# Fitting a minibinder to an SF0329 family protein

The surface covered by the binder is a largely hydrophobic face of the target, built from several helices and bordered by basic side chains. The target is an SF0329 family protein from Niallia circulans, and the 94-residue binder lays its second and third helices across this face. All structures and binding effects described here come from computation, not experiment.

Target sequence: MYESEERQELVRASEEAEQSLLTANIMDSGYVYQSFLDYCSLSIDHALHSENEFIRAFAMFDRRIGKRRLSNIDRKTLNYPLISKFYQIRCQVEKMAKR

Starting binder: MKEELKELMKGFKEDEKDVEKYLKSKKVKNKKLKKILEIALAALKAFYKIAKDLLNDSDDEEDIKYIIIMMKILHNGVKLVKKRAEEEIEEAEQ

Modelled complex:
Amino acid sequence: MYESEERQELVRASEEAEQSLLTANIMDSGYVYQSFLDYCSLSIDHALHSENEFIRAFAMFDRRIGKRRLSNIDRKTLNYPLISKFYQIRCQVEKMAKR
Amino acid sequence: MKEELKELMKGFKEDEKDVEKYLKSKKVKNKKLKKILEIALAALKAFYKIAKDLLNDSDDEEDIKYIIIMMKILHNGVKLVKKRAEEEIEEAEQ
């Protein structure tokens, strides 16, 4: 049974998102806690462009980011499956069209 | 899964109350810590609202799983912020 290339990419993206969740759930939570403290010390602009994927994930739900900025978020910011998933959730609850 | 999210939401309300208490305390004077507490409070409220909306409106179990994990992370991070605030209060009382 053959799966299309598009379906295979969706399965791989889902697996990468699950791996990120397992990592966050299983890893030494000290790193993740420090990421949260760092997020709390950043401007929203710096948080959105952080190299740290958890900081960017926290930023996706930050209310300082309104609908206009959400619709224009740089694709580089969303290039990690966990971040993309949280962006989708945020857009859903804000009742925005997904990109 | 929804039961676990509801339990986390209760913990978030307790965290909100604690952080609000620290922000009103005259014994917490460090400006950087106050800024961290303000952002932590905003984050607690934002995630709580998203969780509430998902409980009411979503049938997508994956969305709920992702939110649970991030809320667990945030809850644990807020514990560190609360510890720092309590240390400042303790020092002021000595």

Each variant is built on the template, the best design so far, and compared with it. Substitutions always refer to the binder.

## Helix 3 and the aromatic patch

The first variant is Tyr66Met + Met70Leu. In the starting template, Tyr66 rests on the target's Ala17, Lys85 and Phe86, and Met70 on its Ala57, Phe58 and Phe86. The predicted effect on binding is strongly unfavorable. No reliable bound arrangement emerges. Losing a broad ring and branching a flexible chain could each spoil the fit around target Phe86.

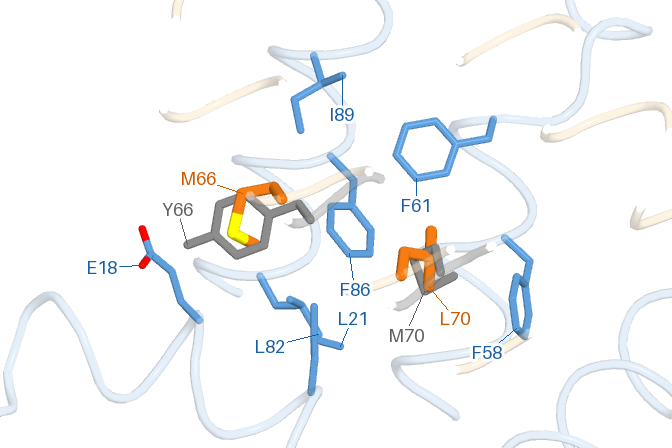
Tyr66Met + Met70Leu near target Phe58, Phe61 and Phe86, with old side chains gray, new ones orange and target residues blue. In every panel, a dashed line is a polar contact in that particular model; only those that persist from model to model count as bonds in the text.

In Glu62Gln + Asp63Gly, the outgoing Glu62 only grazes target Ser14 and Lys85, while Asp63 forms a salt bridge with that lysine and touches target Ile89. Binding is expected to stay about level, and the template is unchanged. Both new residues make only glancing contacts, but the binder's Asp60 now pairs with Lys85, which may compensate for the lost bridge.

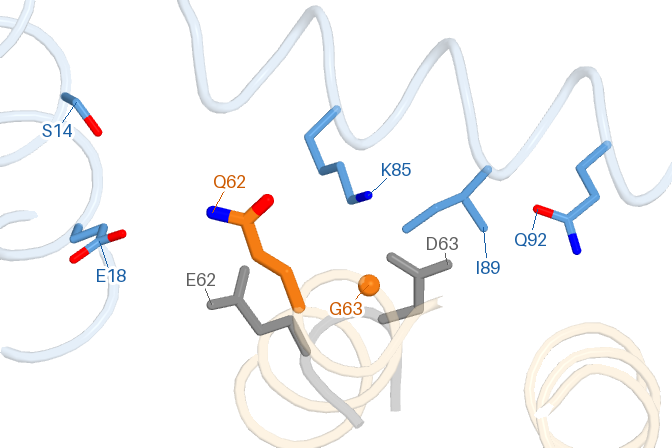
Glu62Gln + Asp63Gly beside target Glu18, Lys85 and Ile89.

Phe47Arg + Ile73Asn replaces a ring lying against target Phe61 and an aliphatic side chain against target Val32 and Phe58. The pair is expected to weaken the complex greatly, and the model cannot place the binder with confidence. Burying charged or polar groups against hydrocarbon costs hydration without supplying partners, a plausible problem at either position.

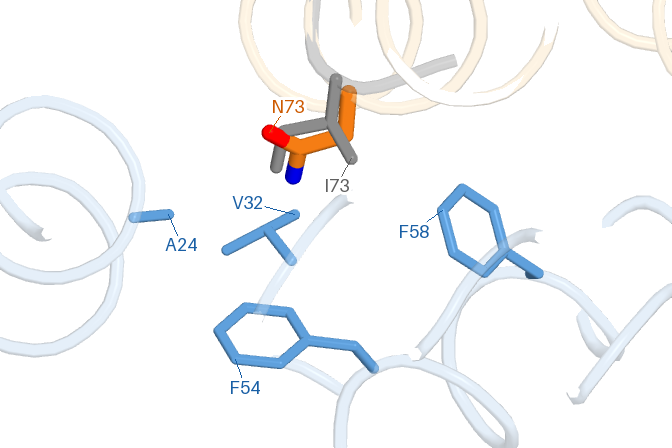
Ile73Asn, overlaid on the template's pose, with target Val32, Phe54 and Phe58.

Leu44Gln + Ile73Leu changes the same isoleucine along with Leu44, which has no lasting target contact. With these introduced, the predicted complex is weaker and its geometry uncertain. The contacts offer no explanation, though a glutamine at 44 might disturb the binder's own packing.

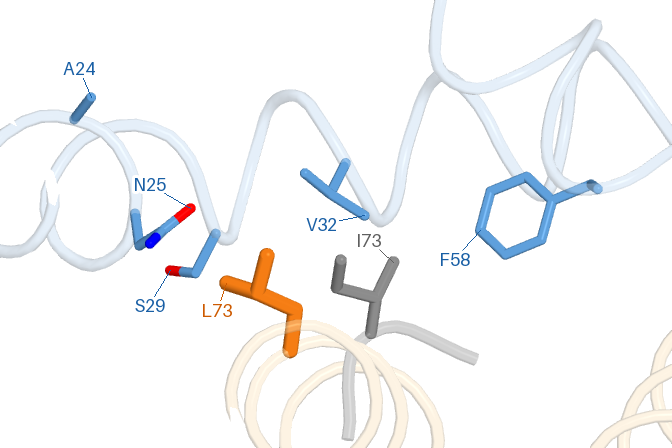
Ile73Leu near target Ser29, Val32 and Phe58.

## The ends of the helix 3 contact

Asp63Leu + Leu80Lys alters the aspartate paired with target Lys85 and a leucine lying on target Tyr33 and Leu37. The computed effect is unfavorable, with no dependable pose. Since Asp63 has already proved replaceable by glycine, the likelier causes are leucine's bulk at 63 or a charge on the hydrophobic contact at 80.

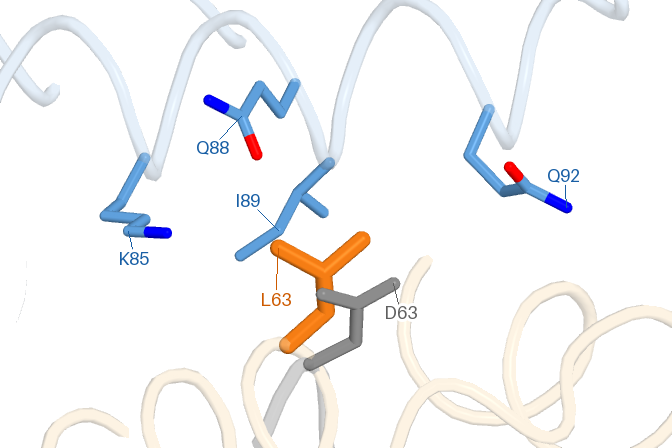
Asp63Leu beside target Lys85, Ile89 and Gln92.

Next comes Glu62Lys + Gly77Lys. Glu62 brushes target Ser14 and Lys85, and Gly77 skims target Tyr33, Phe36 and Leu37. Binding is expected to fall sharply relative to the template, and the binder finds no convincing position. A glycine facing the target may leave no room for a long side chain, and Lys62 could also repel target Lys85.

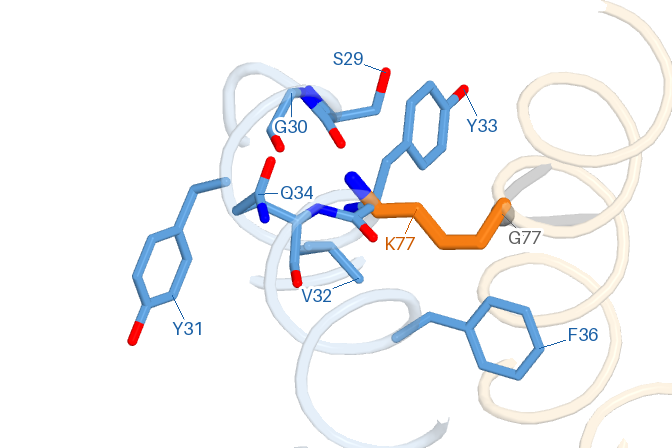
Gly77Lys, overlaid on the template's pose, with target Val32, Tyr33 and Phe36.

## Helix 2 and the basic rim

Ala46Ser + Asp53Lys changes an alanine against target Arg63 and an aspartate against target Val93. The pair is expected to strengthen the complex, and it becomes the template. Both contacts persist, and Ser46 adds a hydrogen bond to the backbone of target Phe61. A small hydroxyl plausibly suits this tight spot, although Lys53, with its long hydrocarbon stem, may share the credit.

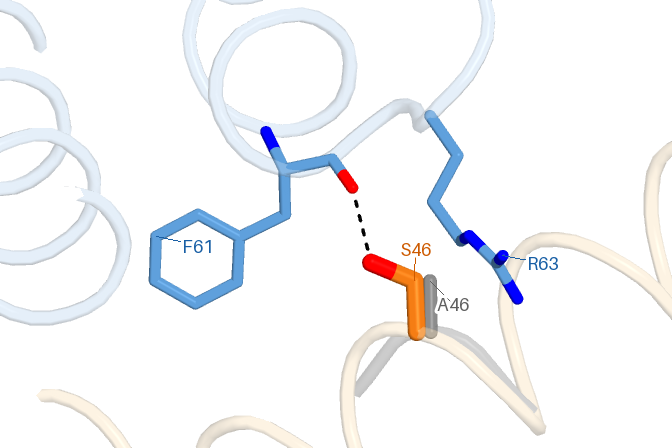
Ala46Ser beside target Phe61 and Arg63.

Ser46Val + Asp57Val replaces that hydrogen-bonding serine and an aspartate with no steady target contact. The modelled complex is much weaker. Val57 reaches target Gln92, but Val46 loses the hydrogen bond and hardly meets Phe61. The binder shifts, giving up contacts with target Tyr39, Ala57 and Val93. A branched side chain may be too wide where alanine and serine both fit.

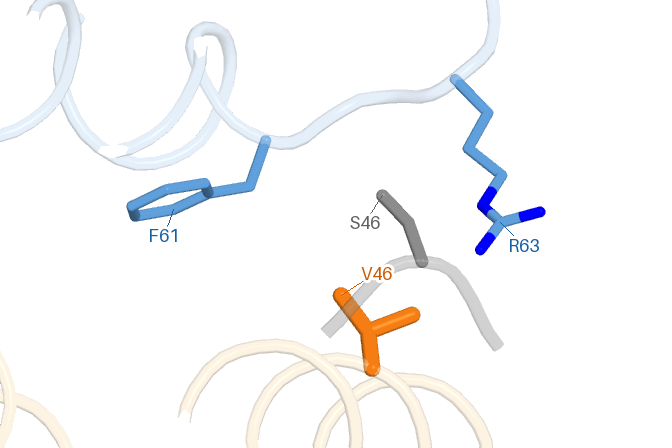
Ser46Val beside target Phe61 and Arg63.

In Ile39Tyr + Asp63Ile, the binder's Ile39 starts out against target Tyr39 and Cys40, and its Asp63 against target Lys85 and Ile89. The predicted effect is strongly unfavorable, and no trustworthy pose remains. A rigid ring at 39 or a branched hydrophobe at 63 could crowd the interface.

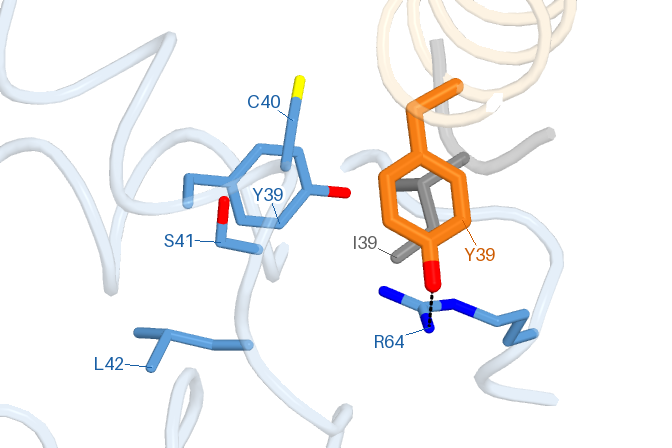
Ile39Tyr near target Tyr39, Cys40 and Arg64.

## Helix 3 across the hydrophobic face

Asp63Glu + Tyr66Lys lengthens the salt-bridging acid and replaces the tyrosine, which in this template touches target Leu21, Lys85 and Phe86. Binding is expected to decrease greatly, with the binder's placement unresolved. Glutamate keeps the charge, so suspicion falls mainly on Lys66, which removes the ring and brings a positive charge toward target Lys85.

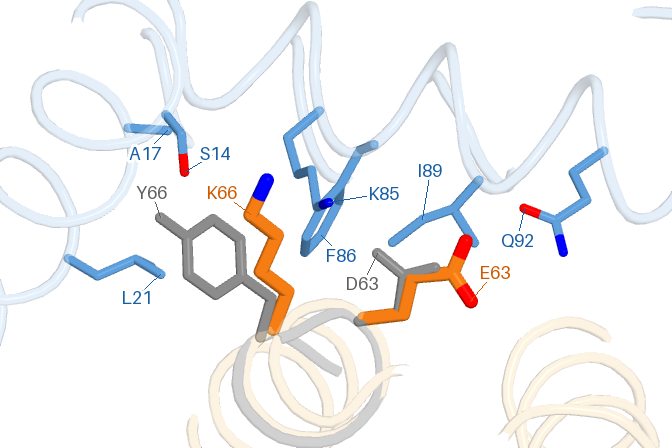
Asp63Glu + Tyr66Lys, overlaid on the template's pose, with target Leu21, Lys85 and Phe86.

Ile73Leu + Asn76Ile acts where Ile73 touches target Val32 and Asn76 touches target Tyr33. The pair is expected to strengthen the complex and is carried into the template. The binder settles differently: Leu73 nestles among target Leu21, Ile26, Val32, Phe54 and Phe58, Ile76 meets target Ser29 and Val32, and the binder's Val81 reaches target Phe36. Fuller hydrophobic packing probably explains the gain. Ile73Leu also appears in the weaker Leu44Gln variant, so the substitution accompanying it evidently matters.

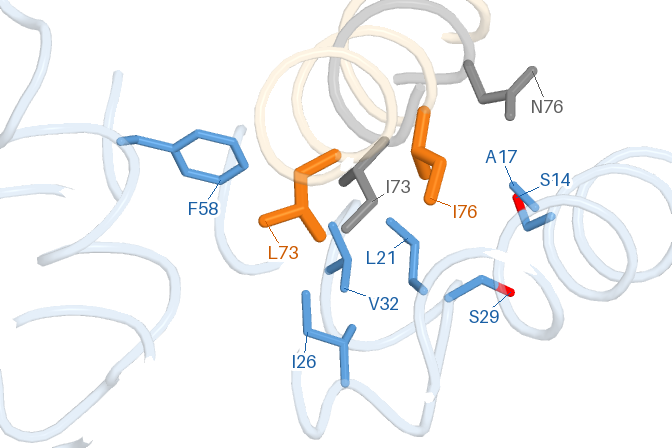
Ile73Leu + Asn76Ile with target Leu21, Ile26, Val32 and Phe58, the old binder overlaid on the new pose.

Tyr66Glu + Met70Phe replaces the ring now against target Leu82, Lys85 and Phe86, and the methionine among target Ala57, Phe58, Phe61 and Phe86. The computed complex is far weaker and has no well-defined arrangement. Any attraction between glutamate and Lys85 apparently cannot offset the lost ring or a stiff phenylalanine in methionine's pocket.

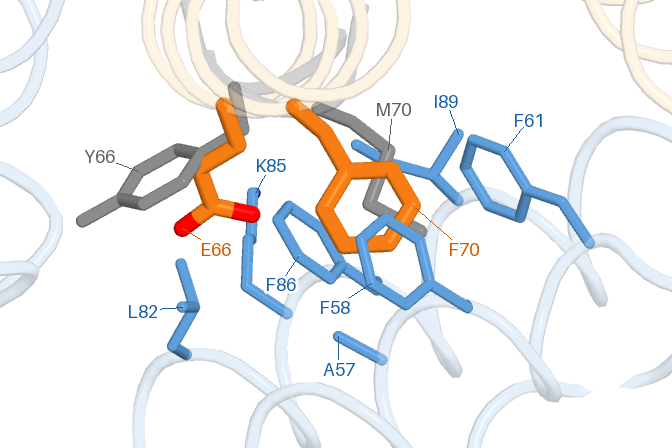
Tyr66Glu + Met70Phe, overlaid on the template's pose, with target Phe58, Phe61, Lys85 and Phe86.

## Around Val93, Phe58 and Cys40

In Lys53Arg + Val78Pro, the outgoing lysine lies on target Val93, close to target Lys95, and the valine lightly touches target Phe36. The predicted effect is unfavorable. Yet Arg53 adds a hydrogen bond to the Val93 backbone, still near Lys95, and Pro78 sits against Phe36. The cost may lie within the binder, since proline interrupts a helix's backbone hydrogen bonding.

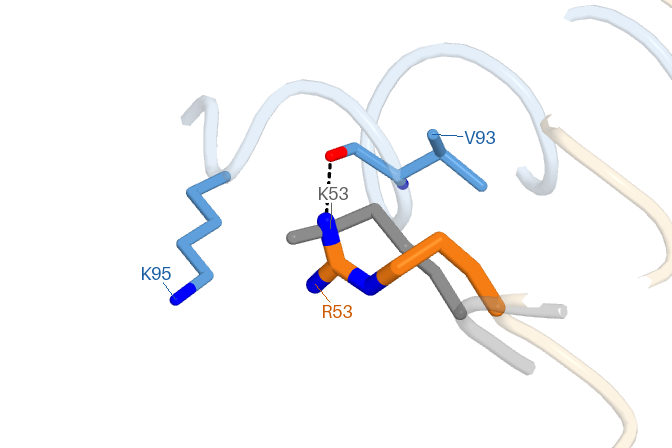
Lys53Arg beside target Val93 and Lys95.

Leu54Ile + Leu73Asn changes a leucine on target Ile89 and Val93 and the leucine in the pocket around target Phe58. Binding is expected to decrease. Ile54 keeps both contacts, whereas Asn73 retains only Val32. A short polar side chain probably leaves this pocket underfilled, consistent with the earlier asparagine variant.

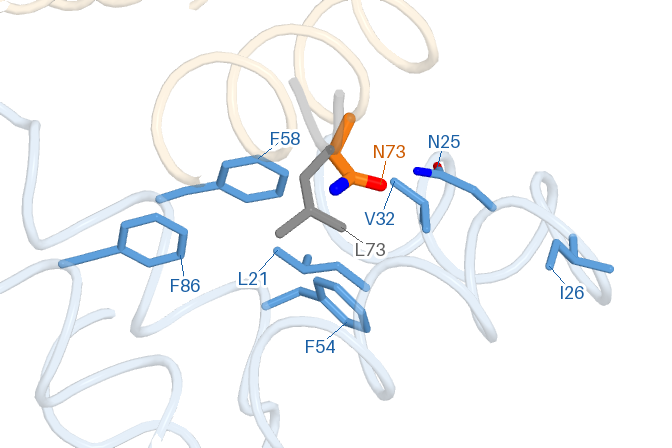
Leu73Asn with target Leu21, Val32, Phe54 and Phe58.

Ile39Arg + Asp57Asn replaces the isoleucine on target Tyr39 and Cys40 and an aspartate lacking a steady partner. The pair is expected to strengthen the complex and joins the template. Arg39 lies along target Cys40 and Arg64, and Asn57 reaches target Met96. The like charge of Arg64 makes this surprising. Arginine's flexibility may let it fit while keeping its tip in water, or the gain may come from Asn57.

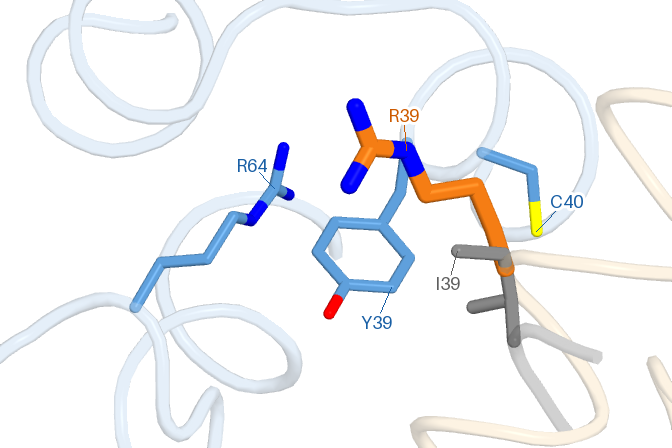
Ile39Arg near target Tyr39, Cys40 and Arg64.

Lys34Arg + Ile50Thr changes a lysine with no regular target contact and an isoleucine spanning target Phe61 and Val93. The modelled complex is weaker. Arg34 still finds no partner, and Thr50 keeps both neighbors. Elsewhere, the binder's Arg84 meets target Tyr33, while Leu73 loses target Phe58. Smaller, more polar threonine probably covers this hydrophobic spot less well.

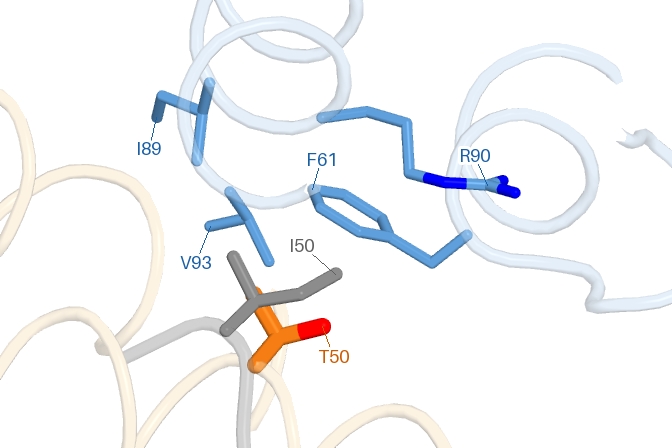
Ile50Thr with target Phe61, Ile89 and Val93.

## The whole interface

The best design carries Ile39Arg + Ala46Ser + Asp53Lys + Asp57Asn + Ile73Leu + Asn76Ile. It is predicted to bind far better than the starting binder, with a confidently modelled interface.

Final binder: MKEELKELMKGFKEDEKDVEKYLKSKKVKNKKLKKILERALAALKSFYKIAKKLLNNSDDEEDIKYIIIMMKLLHIGVKLVKKRAEEEIEEAEQ

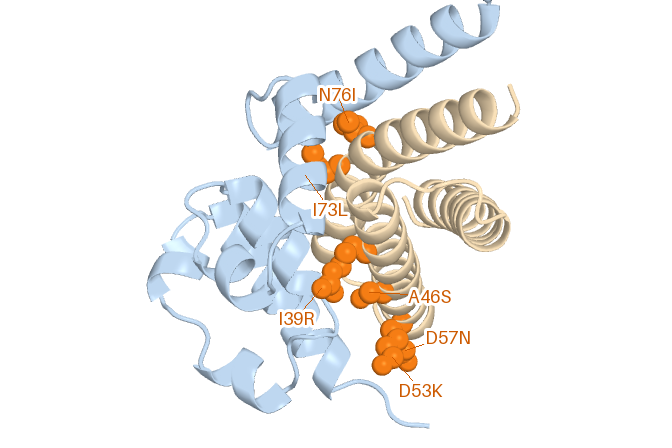
The final complex, with the target pale blue, the binder pale orange and side chains that differ from the start shown as orange spheres.

The predictions favor a continuous hydrophobic core, although paired substitutions leave individual contributions uncertain. On the binder, that means Phe47 and Ile50 against target Phe61, an aromatic ring at 66 and flexible methionine at 70 around target Phe86, and leucine at 73 with isoleucine at 76 over target Val32. Leu74 and Leu80 extend the cover to target Phe36 and Tyr33.

At the rim, they favor a small hydrogen-bonding serine at 46 and accommodate long basic side chains at 39 and 53 and asparagine at 57. An acid near target Lys85 appears useful, though it need not sit at 63. They disfavor polar or charged replacements in the core, added bulk at 46, 63 or 77, and proline within helix 3.